Shaping a nanobody against a MaoC-like domain

The nanobody in this lesson covers a patch of helix, strand and loop on a MaoC-like domain-containing protein from Alphaproteobacteria. The surface pairs a greasy loop with a stretch of mixed aromatic, nonpolar and positively charged side chains.

Target: MTPSTKLYFEDIEAGMTFTTGSITIDATEIRSFARKFDPQPYHLDREAADASLFGGLCASGWHVCALMMRMLSDCLDDAGFVMLGNDNVPWLQWRMPVFENDVLRATVSVADCVADHQDGDTAQDDQAGDVVCDVTVLNQADKKVMILNTVLRVARRTAGASTGGQTS

Starting nanobody: QVKLEESGGGLVQAGRSLRLSCAASEHLSSNYIMGWFRQAPGKERESVAVIFGAEGVTSYADSVKGRFTISRDNAKKTLYLQMNSLKPEDTAVYYCAAVRLAFPGDISWGQGTQVTVSS

Predicted structure:
């Protein structure tokens, strides 16, 4: 029986992959988010959406980002990443609409691990490394709906004695 | 701002075929949605066919399913609409359109090309 294992920076290497759980999005959630944050006709009204270039009621791209973040966060927690932060999202691209009743999941691929964070010569820079991840959000037909690169700040094991009592 | 120019319209007998082309002034990235709309006299503009560039997914109006096919050739910067088994009801000005998938902003429209289907 494998115990719950924490993944420190030193335990992570390029080529590692993770798959998130799935989330189904419905029309009520699509309209609720859009009413607050992105009130475009094609995110709110089915008739307008059918007449648009999208061709159907679809989620705001920013709603897809929020769903991705929830899937990513749960996945990293389950995998045991000792996260100190998420410093940067260098790029993000929406690839196709997310329609009501779509089922989303994501794959996470470690693209690079950068040991020396050179923003400064402080002890804080020695407590973490950067894990560069490529994230692909897929629908139920295995089509890419969104892709992004994100930089995770993950604790070092060598700082693990001090990190073991640390809470954020 | 991308410029779009339609061609291939004309007068055609019912039951025949026609292929529309839409030339783009610049290479459109895979994050564009492209499509064909049409507007018959006295009617509102309606969606005919849409292609989602990056993944190649297509969608069609019910009235044209099985008869029309949308496609694109990225190397030629061209969107196509193959229109088979044409009916008089297909008579309209056909417009090419493109928009970015996220932060759509302004839709880029072509000038339109007339298709007239005679019985």
């Amino acid at each position: 029986m494998t115990p719950s294992t924490k993944l420190y920076f030193e335990d992570i290497e390029a080529g590692m992959t993770f798959t998130t759980g799935s989330i189904t999005i419905d029309a009520t959630e699509i309209r609720s988010f859009a009413r607050k944050f992105d009130p475009q006709p094609y995110h709110l009204d089915r008739e307008a959406a059918d007449a648009s270039l999208f061709g159907g009621l679809c989620a705001s791209g920013w709603h897809v980002c929020a769903l991705m973040m929830r899937m990513l966060s749960d996945c990293l927690d389950d995998a045991g990443f000792v996260m100190l932060g998420n410093d940067n999202v260098p790029w993000l691209q929406w690839r196709m609409p997310v329609f009501e009743n779509d089922v989303l999941r994501a794959t996470v691929s470690v693209a690079d691990c950068v040991a020396d964070h050179q923003d400064g010569d402080t002890a804080q820079d020695d407590q973490a490394g950067d894990v560069v991840c490529d994230v692909t959000v897929l629908n139920q037909a295995d089509k890419k709906v969104m892709i992004l690169n994100t930089v995770l700040r993950v604790a070092r094991r060598t700082a693990g004695a001090s990190t073991g009592g640390q809470t954020s | 701002q991308v410029k779009l120019e339609e061609s291939g319209g004309g007068l055609v007998q019912a039951g025949r075929s026609l292929r529309l082309s839409c030339a783009a002034s610049e290479h459109l990235s895979s994050n564009y949605i492209m499509g064909w709309f049409r507007q018959a006299p006295g009617k509102e503009r309606e969606s005919v066919a849409v292609i989602f560039g990056a993944e190649g997914v297509t969608s069609y109006a019910d009235s044209v399913k099985g008869r029309f096919t949308i496609s694109r050739d990225n190397a030629k910067k061209t969107l196509y609409l193959q229109m088979n088994s044409l009916k008089p009801e297909d008579t309209a000005v056909y417009y090419c359109a493109a928009v970015r998938l996220a932060f759509p902003g302004d839709i880029s429209w072509g000038q339109g090309t007339q298709v007239t289907v005679s019985s």

All structures and effects here are computed predictions, judged at the interface, and none is measured. Residues are numbered sequentially, without an antibody scheme.

At the start, binder I33, F37, V50, A97 and V99 surround target L53. Binder F52 rests on target F54, P97 and F99, while binder L101 lies along target W94 to P97. Each step makes several swaps in the parent, the best design so far, so its outcome belongs to the whole set.

What happens with A54G in CDR2, plus F103P and I107Q in CDR3?

Result: Predicted binding is improved, and this becomes the parent. Binder G54 makes a backbone hydrogen bond to target R95, and binder Q107 bonds to the backbone of target L53. Proline at 103 gives up most of the phenylalanine's packing on target W62 and W94. Target F54 changes partners, from binder F52 and P104 to V99 and L101.

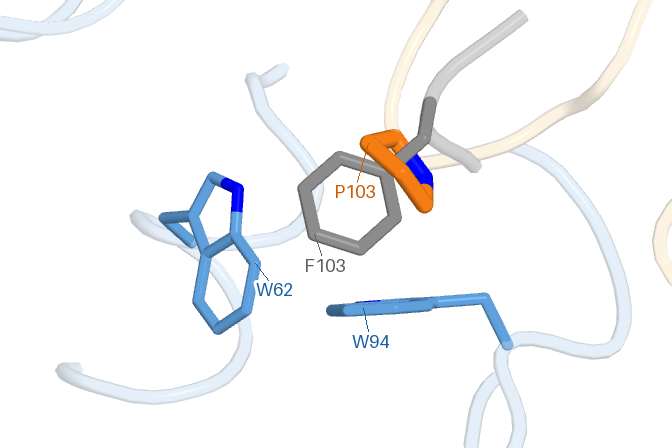
F103P beside target W62 and W94, with the old side chain gray, the new one orange and target residues blue. Each close-up shows one of several predicted models, with close polar atoms joined by dashes; a bond that most other predictions lack is treated as absent in the text.

How about G35W in CDR1, G54Y and E55W in CDR2, and Q107V in CDR3?

Result: The variant underperforms badly in silico and is dropped. It has no reliable pose, so its contacts are unknown. Large rings may crowd the places both glycines occupied, and tryptophan cannot keep binder E55's salt bridge to target R95.

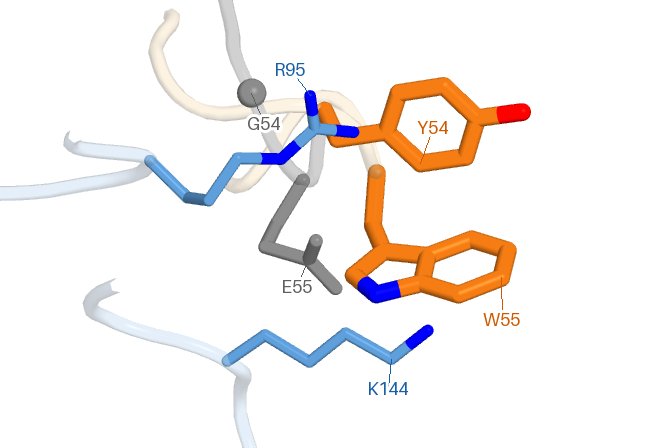
E55W and G54Y overlaid on the earlier pose, near target R95 and K144.

What do S30D in CDR1, G53V in CDR2, and V99L and G105P in CDR3 do?

Result: The set is computed to be favorable and is carried forward. Where serine offered a hydrogen bond, binder D30 adds a salt bridge and packing to target R95, a natural pairing of charges. Binder L99 keeps target L53 and F54 covered, P105 reaches that same phenylalanine, and V53 makes no lasting contact. Binder E55 gains a hold on target K143 and the K144 backbone, though binder G54 loses its bond.

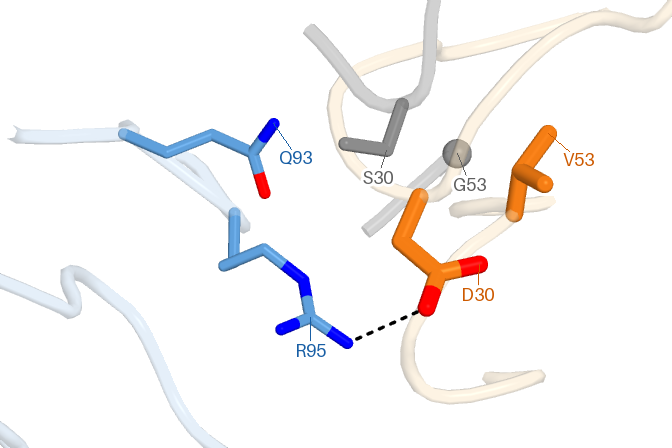
S30D and G53V, with target Q93 and R95.

Now take N31I in CDR1, V57W in CDR2, and A97E and P105I in CDR3. What follows?

Result: Predicted binding is sharply reduced, so the parent stays. No trustworthy pose emerges. Binder A97 sat against target L53, a plausibly poor place for a charge, and tryptophan may be too large where binder V57 met target M96 and K143.

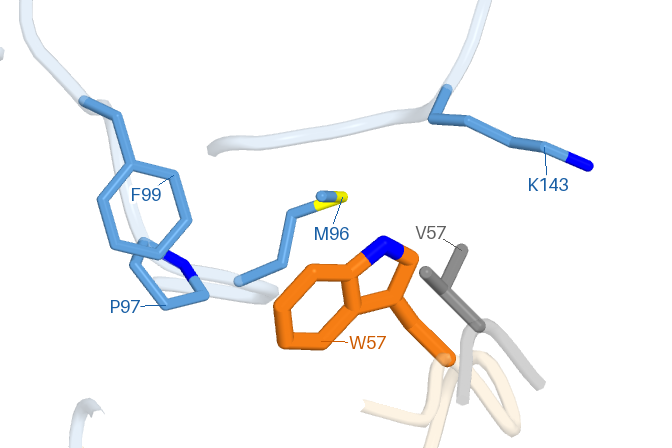
V57W, with target M96, P97, F99 and K143.

Where do D30E and G35Y in CDR1, with F52Y and G54R in CDR2, lead?

Result: This combination is computed to be unfavorable and is set aside. Binder E30 keeps the charge yet loses target R95, suggesting that length matters. Binder Y52 holds target M96 but leaves P97 and F99. Binder R54 bonds to target Q93 while bringing a like charge near R95. Binder Y35 engages target L53, but binder I33 comes away from it.

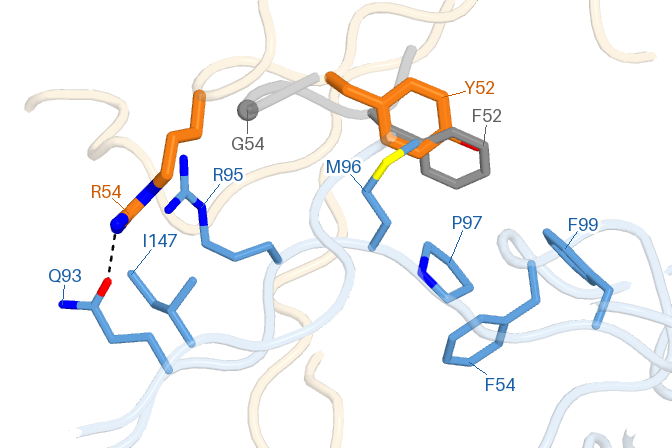
F52Y and G54R, with target residues including Q93, R95, M96, P97 and F99.

What of S29G in CDR1, with R100Q and Q107V in CDR3?

Result: The variant outperforms the parent in silico and replaces it. The contacts do not explain why. Binder positions 29 and 100 stay off the target, V107 touches target L53 more lightly than glutamine did, and binder D30 loses its backbone bond to target R95.

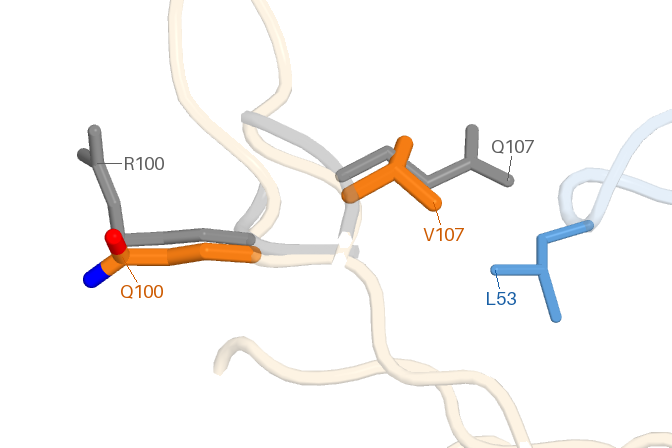
Q107V and R100Q, with target L53.

Suppose we make D30V in CDR1, F52G and E55D in CDR2, and L99Q in CDR3?

Result: Predicted binding is greatly reduced, and the swaps are discarded. Binder V30 loses the salt bridge to target R95, and G52 has no ring to cover target M96, P97 and F99. Binder D55, perhaps too short, lets go of target M96, K143 and K144. Binder Q99 still meets target L53 and F54, but with a polar group.

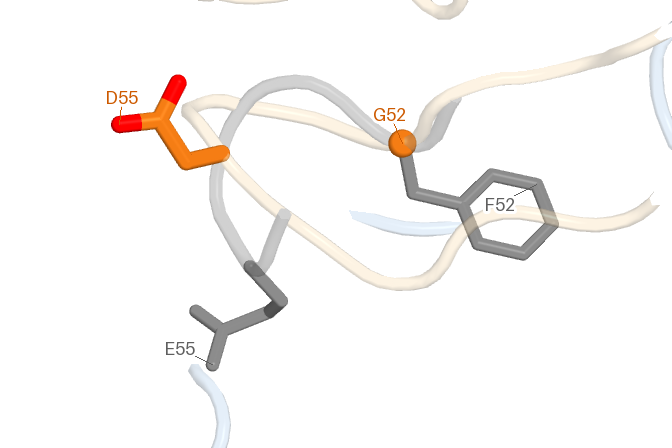
E55D and F52G, with the old binder overlaid on the new pose.

What comes of L28I in CDR1, with A102G, P104F and P105I in CDR3?

Result: Predicted binding is improved, making this the parent. Binder I105 takes over the proline's contact with target F54, and G102 grazes target W94 as binder P103 leaves it. Binder positions 28 and 104 have no stable contact before or after. Such small differences leave the gain unexplained, though CDR3 may settle into a better shape.

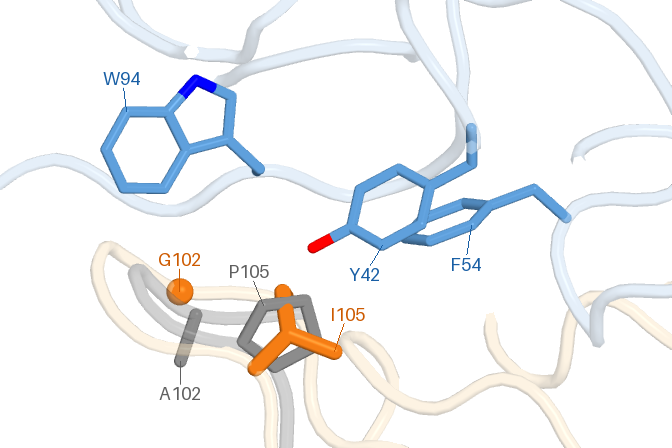
P105I and A102G, with target Y42, F54 and W94.

How do F52L, G54E and E55W in CDR2 fare alongside P103K in CDR3?

Result: They are computed to be strongly unfavorable and are not kept. The pose is too uncertain to read. The swaps remove binder F52's ring from target M96, P97 and F99, take the acid from beside target K143 and K144, and put a charge where proline met target W62. Any of these could contribute.

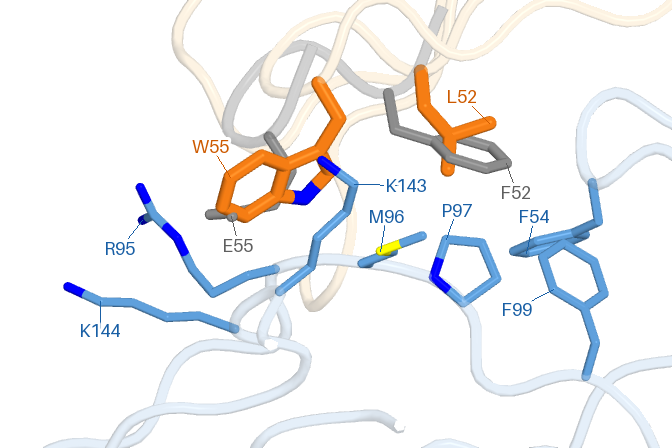
E55W and F52L, with target residues including M96, P97, F99, K143 and K144.

What about I33V in CDR1, with A97Y and G102L in CDR3?

Result: The design falls far below the parent in silico and is dropped. Binder I33 spanned target L53, F54 and P97, whereas the shorter valine only brushes L53. Binder Y97 packs against that leucine and bonds to its backbone, but binder V50 loses touch with it. Binder L102 finds no partner.

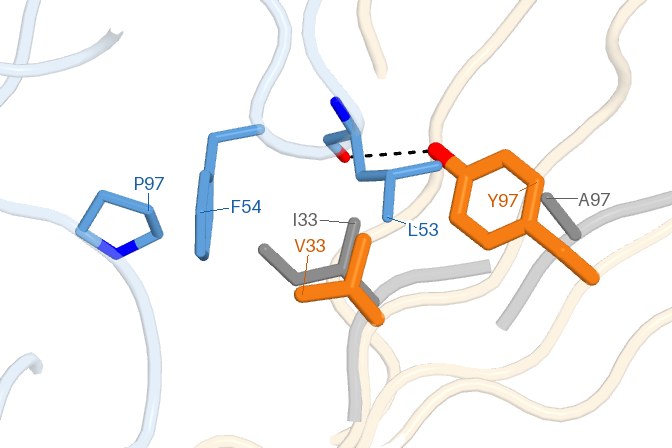
I33V and A97Y, with target L53, F54 and P97.

Consider D30P in CDR1, G54L in CDR2, and L99A and L101I in CDR3. Which way does it go?

Result: Predicted binding is much reduced, and the parent stands. Binder L54 packs on target R95 but cannot replace the salt bridge lost at position 30. Binder A99 loses target F54 and scarcely reaches L53. Binder I101 keeps target W94 and R95 but misses F54 and M96, so side-chain shape probably matters as well as size.

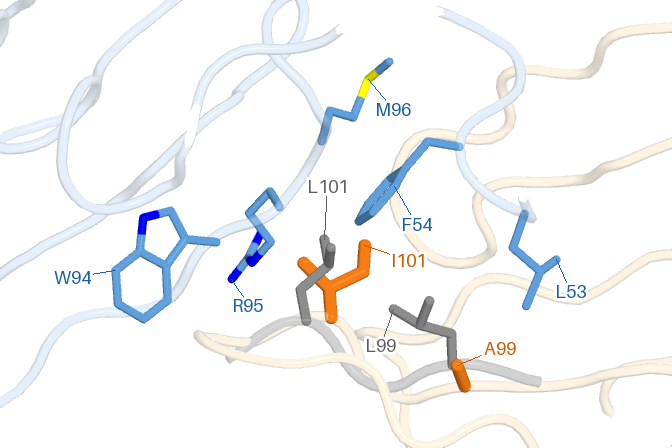
L101I and L99A, with target L53, F54, W94, R95 and M96.

And G54A in CDR2, with L99V, L101S and F104A in CDR3?

Result: The set is computed to be highly unfavorable and is left behind. Binder V99 retains only target L53, and S101 only target W94, so both abandon target F54. Binder A54 packs against target R95 while binder D30 stops doing so. Binder position 104 stays out of contact.

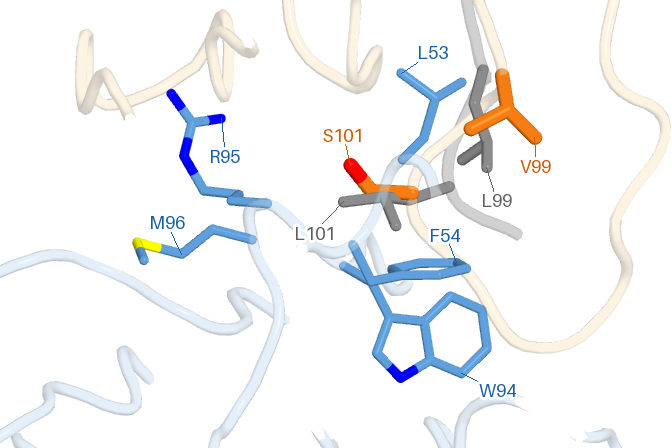
L101S and L99V, with target L53, F54, W94, R95 and M96.

What changes with D30Q and M34Y in CDR1, plus L99F in CDR3?

Result: The variant underperforms by a wide margin in silico, so the parent remains. The uncharged binder Q30 hardly meets target R95, and Y34 is clear of the target. Binder F99 still covers target L53 and F54, but binder I33 and V50 both lose L53, possibly displaced by the added bulk.

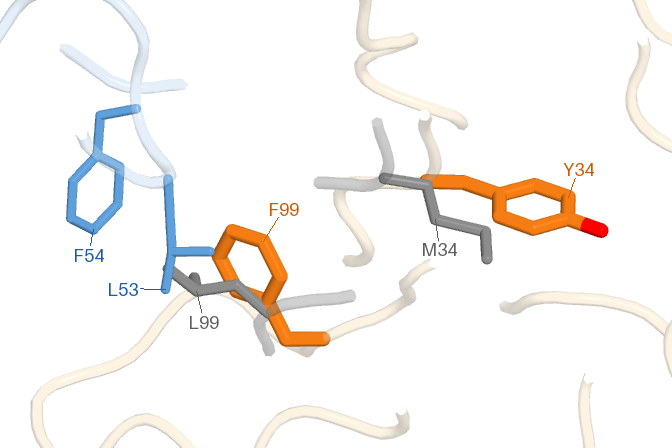
L99F and M34Y, with target L53 and F54.

What is the effect of G35L in CDR1, G54N and E55D in CDR2, and G102T in CDR3?

Result: Predicted binding is severely reduced, and nothing carries forward. With no dependable pose, reasons are guesses. Replacing the glycines may add crowding or restrict backbone turns, and aspartate may again fall short of target K143 and K144.

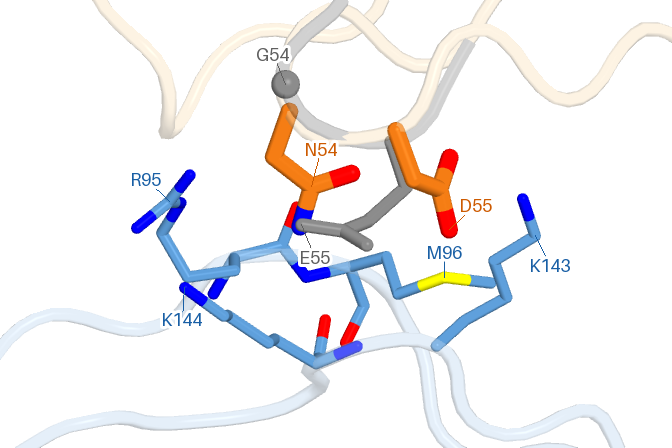
E55D and G54N overlaid on the earlier pose, with target R95, M96, K143 and K144.

How do I33L in CDR1, F52Y in CDR2, and G102K and I105V in CDR3 compare?

Result: They are computed to be very unfavorable, and the parent is retained. Binder L33 loses target P97, and V105 loses target F54. Binder Y52 gains a bond to the backbone of target F54 but again leaves target F99. Binder K102, like the glycine, only skims target W94. Several small packing losses may add up.

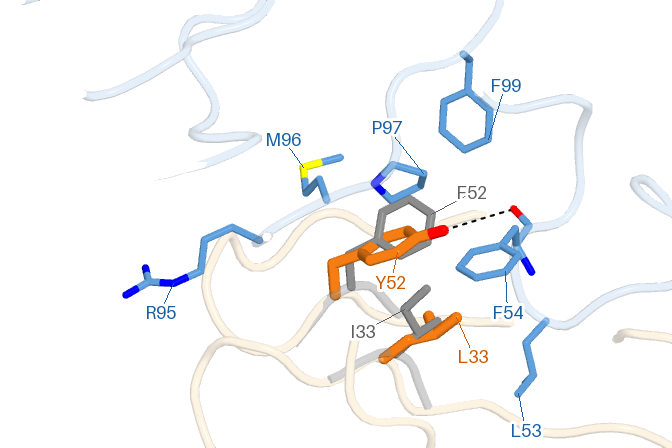
F52Y and I33L, with target residues including L53, F54, P97 and F99.

The best design is the one made with L28I, A102G, P104F and P105I, on top of the three sets kept earlier. It far outperforms the start in silico, with a confidently predicted interface.

Final nanobody: QVKLEESGGGLVQAGRSLRLSCAASEHIGDNYIMGWFRQAPGKERESVAVIFVGEGVTSYADSVKGRFTISRDNAKKTLYLQMNSLKPEDTAVYYCAALQLGPFIDVSWGQGTQVTVSS

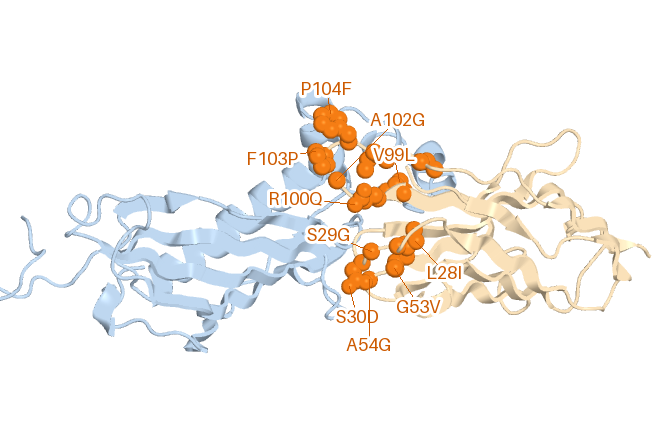
The final complex, target pale blue and binder pale orange, with side chains changed from the start as orange spheres.

What, then, does this target want? The predictions favor closely fitting nonpolar side chains around target L53 and F54: binder I33, L99 and I105, supported by F37, V50, V107 and a small A97. They favor leucine at binder 101, bridging target F54 and W94 to M96, and phenylalanine at binder 52 over target M96, P97 and F99. Acids of the appropriate length complete the interface, with binder D30 facing target R95 and binder E55 beside target K143 and K144.

The predictions disfavor sets that trim those nonpolar side chains, resize or neutralize those acids, enlarge binder A97, or replace the parent's glycines at 35, 54 and 102. Since no swap is tested alone, each of these preferences is an inference from the combinations tried.